An aspartate sits on a strand of the immunity protein Imm1 from Actinomycetota, its negative charge set among leucines, phenylalanines and glycine-rich loops. This is the surface the nanobody addresses.

Target sequence, possibly one domain of the protein: MRYTLHWGRDNARRIATVAELDGLLSFLTTVRGRDGAPHGVDLLPAGATEGGLQLGLGHPQRAFAIWLDGAAGAGRGSYGIDDDLEAWPEPIGFDCGIEVVDFKPAWTRVTPEQAIRAATEYMVTGAKPTCLRFDANV

Starting nanobody: DVQLVESGGGLVQPGGSLRLSCVASGFPLFLYSTGWVRQAPGKGLEWVSEIFLFRPINYADSVKGRFAISRDNAKNTLYLQMNRLKPEDTAVYYCARGEYGSGTIDYAGQGTQVTVSS

The two are predicted to dock like this:
């Protein structure tokens, strides 16, 4: 199945393999967007307008992963959480394309490695990642 | 309890500008599809703009290029900047939470009146 990764104002890249996904995500952890912020990235099936997985990458200690409920018709997301990971002590700003969004400590309770693993699982299975617990009430 | 409280409406001349605000409580604004709907006198509801996470922002064709939706996630507040207002924009404007892409509404505020009149 083919996916598209979106980041920044107008960047998009089609992704067909896990190797391509890993390469692009690794690259995006090394670059910065507006105001010097790490990137929010949006991964969904090519041509889709709903569903998918959003990630925050580039902060060395914390990331975010957001699962979007698409086909169920709910306009809501849920945060991936490692219950064993302490909340980061401060908000982290991510460039989400049209703005830098400050993510509260409760929203960044995964590591970059966990976020990337969730993205890989999503691409392989086409389903909500099981490697993280997702919570809509944080 | 979920609440949406609009403000910033008023009377403005054609060509003028207004900025609407909507304070959300009971849910994190960023995680939900939210936006603005309006009801002109004697008309049905029309979605004006919709924002969800960092997906592309939707606008009604009649307002594209003139209106801009935005949000301040730290204040849990949604905004609508309305520029180059026309008499046809006269309506009660509601802040709404719904399902992204479906046009459905599960919560809405009490509305704020915008009147564009010479």
């Amino acid at each position: 199945m083919r996916y598209t990764l979106h980041w920044g104002r107008d960047n998009a890249r089609r992704i067909a393999t896990v190797a391509e996904l890993d390469g692009l995500l690794s690259f995006l952890t090394t670059v910065r967007g507006r105001d010097g912020a790490p990137h929010g990235v949006d991964l969904l099936p090519a041509g889709a307008t709903e569903g998918g997985l959003q990630l925050g990458l580039g902060h060395p200690q914390r990331a975010f992963a957001i699962w979007l409920d698409g086909a169920a018709g709910a306009g809501r997301g849920s945060y991936g959480i490692d219950d064993d990971l302490e909340a980061w002590p401060e908000p982290i700003g991510f460039d989400c394309g049209i703005e830098v969004v400050d993510f509260k400590p409760a929203w960044t309770r995964v590591t970059p490695e966990q976020a990337i693993r969730a993205a890989t699982e999503y691409m392989v299975t086409g389903a909500k990642p099981t490697c993280l617990r997702f919570d809509a009430n944080v | 309890d979920v609440q949406l409280v609009e403000s910033g409406g008023g009377l403005v001349q054609p060509g003028g500008s207004l900025r609407l605000s909507c304070v959300a409580s009971g849910f994190p604004l960023f995680l939900y599809s939210t936006g603005w709907v309006r009801q002109a006198p004697g008309k049905g509801l029309e979605w004006v703009s919709e924002i969800f996470l960092f997906r592309p922002i939707n606008y009604a064709d009649s307002v594209k290029g003139r209106f801009a939706i935005s949000r301040d996630n730290a204040k849990n507040t949604l905004y609508l900047q309305m520029n180059r207002l026309k008499p046809e924009d006269t309506a009660v404007y509601y802040c709404a939470r719904g399902e992204y892409g479906s046009g459905t509404i599960d919560y809405a505020g009490q509305g704020t009146q915008v009147t564009v009149s010479s």

Nothing here has been measured in an assay; the structures and all effects on binding are a model's predictions.

At the start, binder R55 forms a salt bridge with that aspartate, target D42, while binder F54 rests against target G40, V41, D42, Q54, F64 and C96. Each step modifies the reference, meaning the best design so far, and all substitutions are in the binder.

Step 1 makes F54Q and Y100N, and the predicted effect is strongly negative. The model finds no reliable placement for the variant. Y100 only grazes the target, so trading the well-packed F54 ring for a polar amide is the likelier cause.

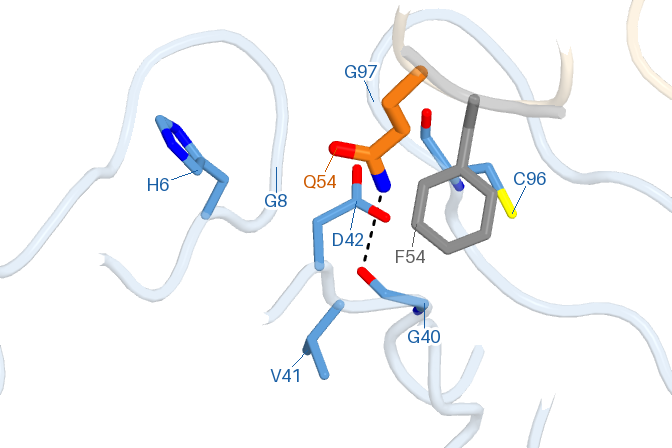
F54Q near target G40, D42 and C96, with the old side chain gray, the new one orange and target residues blue. In every panel, a dashed line is a polar contact in that particular model; some don't hold up in repeat predictions, and the text doesn't count them.

Step 2, R55P with E99T, is predicted to be neutral. Proline gives up the salt bridge, but the binder shifts and sets it against target R9, G97 and I98, while position 99 moves from target G73 to A72. The new packing may offset the loss. The reference stays.

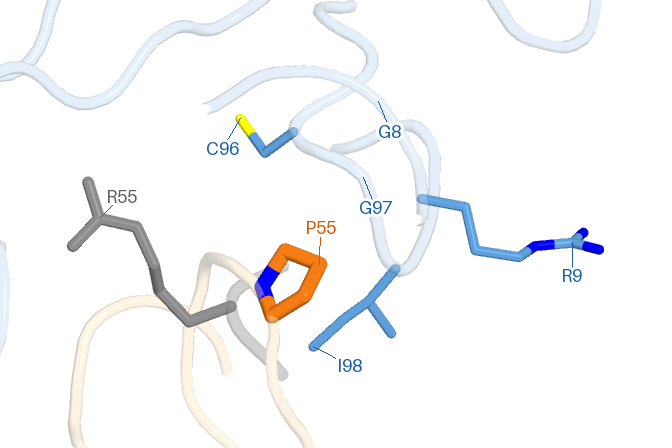
R55P near target R9, G97 and I98, with the old binder laid onto the new pose.

With I51F and R55S, step 3 is far less likely to bind, by the model, and has no trustworthy pose. Serine cannot reproduce arginine's charge pairing with target D42, and phenylalanine adds bulk where I51 has no steady target contact. Either could matter.

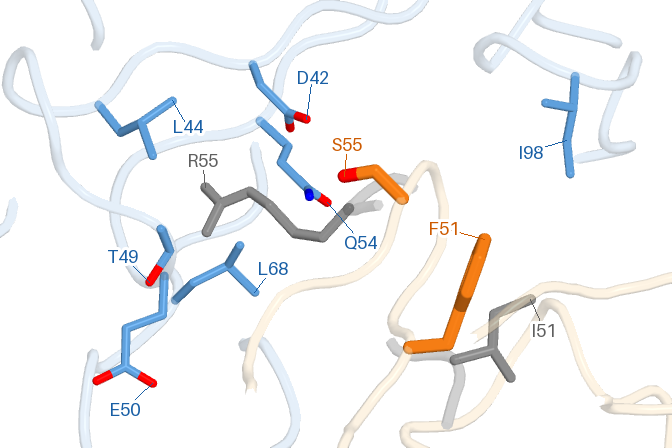
R55S and I51F with target D42, L68 and I98.

Step 4 combines F52I, Y100I and G101R and is predicted to be highly deleterious. The F52 ring lies against target L68, G75 and R76, whereas the other two positions make little or no contact. Without a settled pose, the blame cannot be divided.

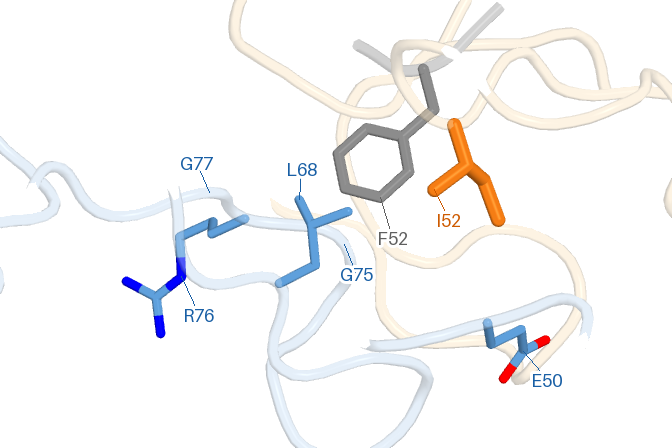
F52I beside target L68, G75 and R76.

F30W, L53Q and F54S, in step 5, are predicted to weaken binding. F30 meets target V101 and F103, and L53 meets target Q54, I66 and L68. The variant's placement is uncertain, but turning both 53 and 54 polar plausibly costs hydrophobic packing on the strands.

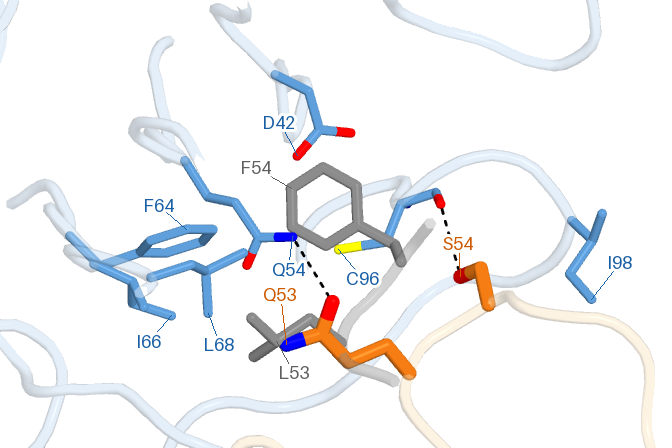
F54S and L53Q near target F64, I66 and L68.

For R55L and E99I in step 6, the predicted effect is strongly negative, with no dependable pose. Binder E99 only packs against target G73. Leucine at 55 may leave target D42 without a partner while offering no alternative fit.

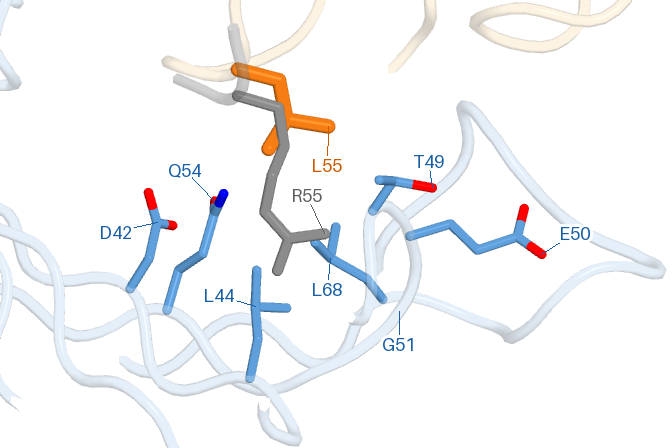
R55L near target D42, G51 and L68.

Step 7 introduces S33M, R55E and I57F, which are predicted to weaken binding greatly. Glutamate would bring a like charge toward target D42, and the larger side chains could disturb S33's backbone hydrogen bond to target G75 and I57's contact with target I98. The pose is unresolved, so these are inferences.

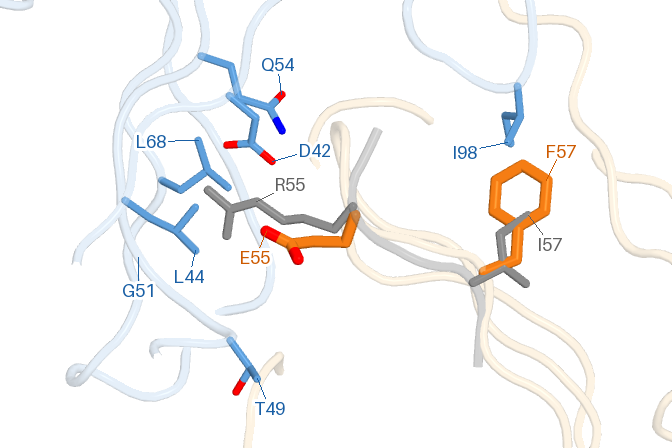
R55E and I57F laid onto the earlier pose, near target D42 and I98.

The model rates step 8, F54V with R55H, much less likely to bind and cannot place it convincingly. Valine presumably covers less of the patch around target F64, and histidine, short and mostly uncharged, is a poor stand-in for arginine at target D42.

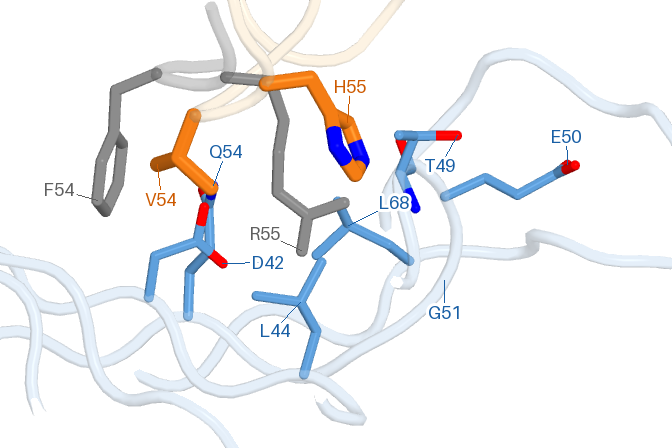
R55H and F54V laid onto the earlier pose, near target D42 and Q54.

F54N and R55Q in step 9 are predicted to be severely deleterious, again without a clear pose. Amides can form hydrogen bonds, but that apparently does not replace an aromatic face and a positive charge together.

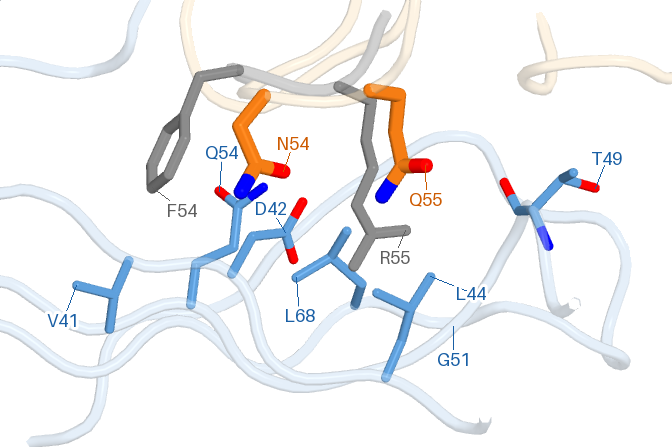
R55Q and F54N laid onto the earlier pose, near target V41, D42 and L68.

Step 10 pairs F52I with P56F, and the predicted effect is positive. P56 has no steady contact, whereas F56 lies on target H6, L44 and T49. I52 gives up the old ring's contacts and just brushes target T49. As the pose shifts, binder F30 reaches target W107 and binder I51 reaches target I98, while binder L53 trades target Q54 and I66 for L44 and binder S33 loses its backbone hydrogen bond. The new ring, covering more strand surface, is a plausible source of the gain, though it is not tested alone. F52I also appears in step 4, so it is tolerated in at least some company. Both substitutions enter the reference.

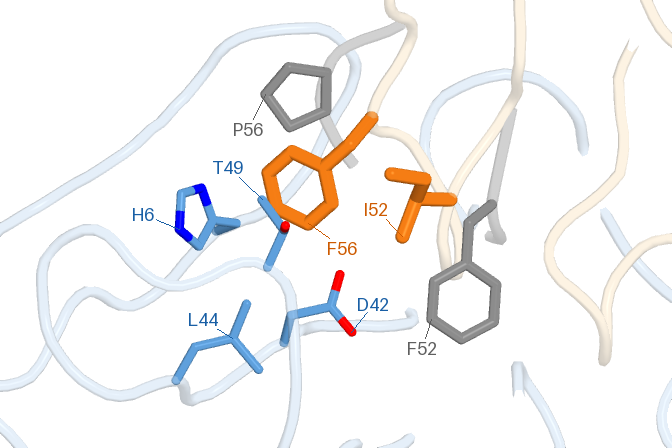
F52I and P56F near target H6, L44 and T49, with the old binder laid onto the new pose.

In step 11, S33R, F54S and F56L are predicted to weaken binding sharply. S33 hardly contacts the target, but the other two changes remove the rings covering target F64, C96, H6 and L44. That may be why no credible pose remains.

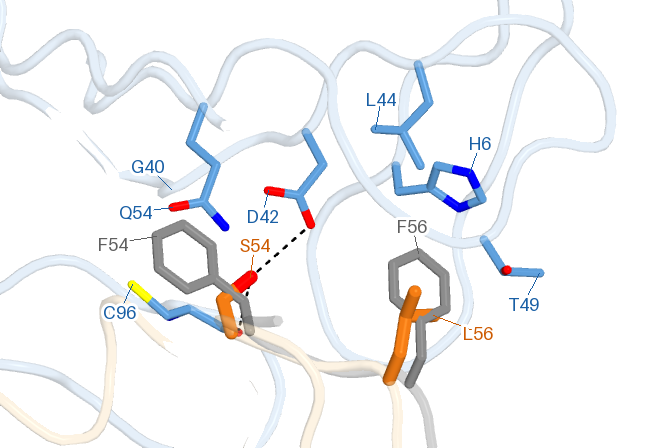
F54S and F56L with target H6, L44 and C96.

Step 12, F30I with F56S, is far less likely to bind, by the model. F30 nestles against target V101, F103 and W107, a cluster that probably suits a flat ring better than a branched chain, and serine has little of F56's packing surface. The variant has no reliable pose to show which matters more.

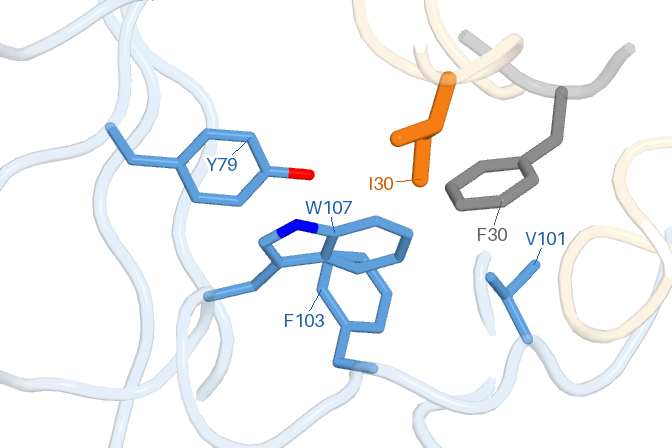
F30I among target V101, F103 and W107.

L31H, S102G and I105L make up step 13, which is predicted to be beneficial. L31 packs only against target W107; histidine keeps that contact and adds packing and hydrogen bonds with target R76 and Y79. A polar ring seems well matched to this partly aromatic, partly polar spot. Binder Y100 also leaves target E50 for Q54 and L68. Positions 102 and 105 have no steady target contact but could act through loop shape, and all three substitutions carry forward.

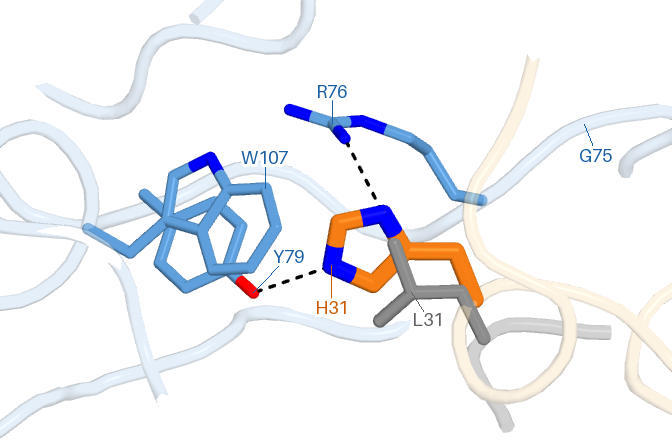
L31H beside target R76, Y79 and W107.

Step 14 tries L53F and E99I, with essentially no predicted change. F53 keeps target L44 and L68 and adds A72, while position 99 largely lets go of target A72 and G73. Binder S33 gains a backbone hydrogen bond as binder H31 and Y100 lose hydrogen bonds to target R76 and Q54, respectively. These may cancel out, and the reference is unchanged.

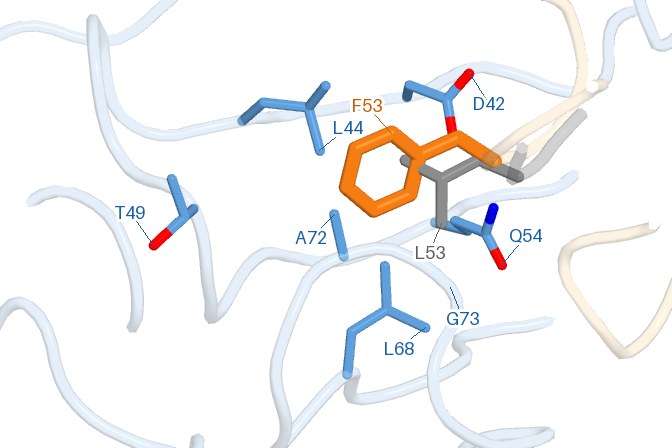
L53F near target L44, L68 and A72.

For F54M, F56M and E99M in step 15, the predicted effect is negative. M54 retains most of the ring's neighbours, exchanging target F103 for D42, but M56 only skims target L44 and M99 has no steady contact. Flexible methionine is hydrophobic too, which suggests that ring shape counts, although the change at 99 may contribute.

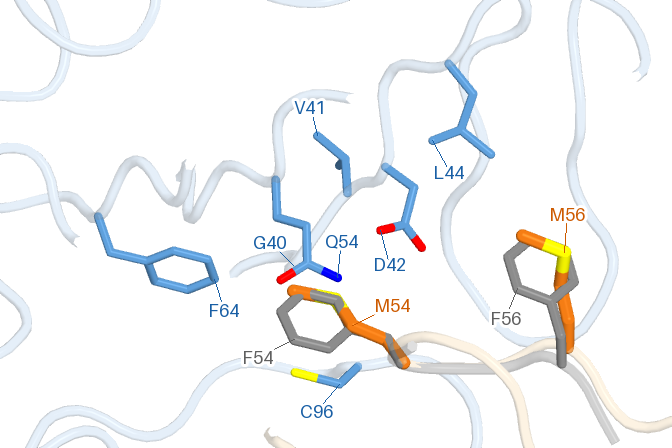
F54M and F56M with target L44, F64 and C96.

S33A and L53H, in step 16, are predicted to strengthen binding, and both are kept. A33 lightly touches target A74, where serine has no steady contact, and H53 keeps target L68 but loses L44. Binder Y32 regains target R76 and binder F56 reaches target D42, yet the hydrogen bonds to target R76 and Q54 disappear. The contacts do not clearly explain the gain.

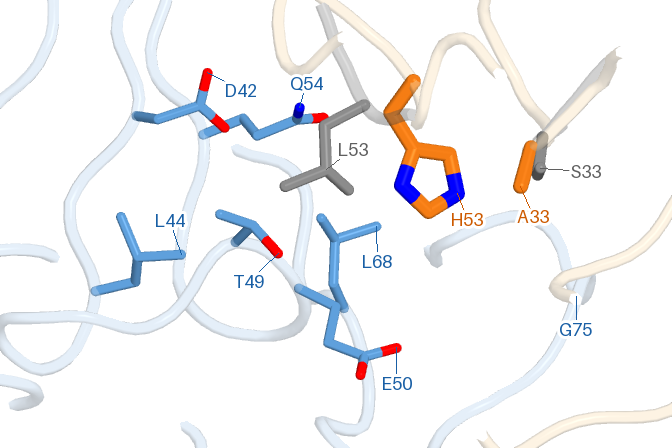
L53H and S33A with target L44, L68 and G75.

The best design carries L31H, S33A, F52I, L53H, P56F, S102G and I105L. By the model it is far more likely to bind than the start, with moderate confidence in the interface.

Its sequence: DVQLVESGGGLVQPGGSLRLSCVASGFPLFHYATGWVRQAPGKGLEWVSEIIHFRFINYADSVKGRFAISRDNAKNTLYLQMNRLKPEDTAVYYCARGEYGGGTLDYAGQGTQVTVSS

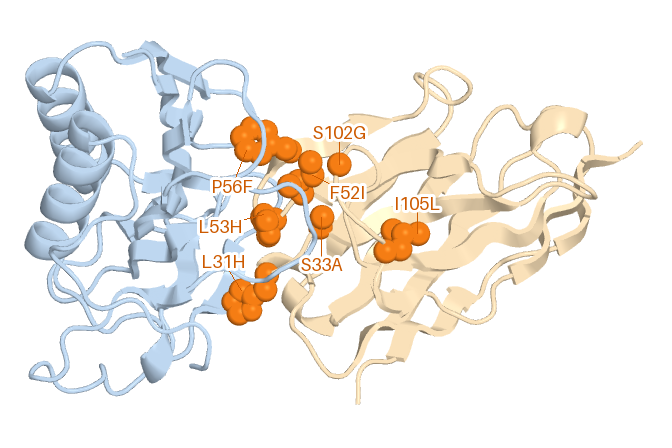
The final complex, target pale blue and binder pale orange, with side chains that differ from the start as orange spheres.

For this target, the predictions favor aromatic rings at binder position 54, against target G40, Q54, F64, C96 and F103; at 56, over target H6, L44 and T49; and at 30, against target V101, F103 and W107. They favor arginine at 55 to pair with target D42, and a hydrogen-bonding ring at 31 beside target Y79. Around these, binder I51 and I57 pack against target I98, and binder R71 pairs with target E99. Position 53 appears more permissive, accommodating leucine, phenylalanine or histidine.

The predictions disfavor designs that replace the rings at 54 or 56 with polar, smaller or flexible side chains. They also disfavor losing R55, where only the proline variant, in a shifted pose, breaks even. Every step changes several residues, so each of these preferences is inferred from combinations.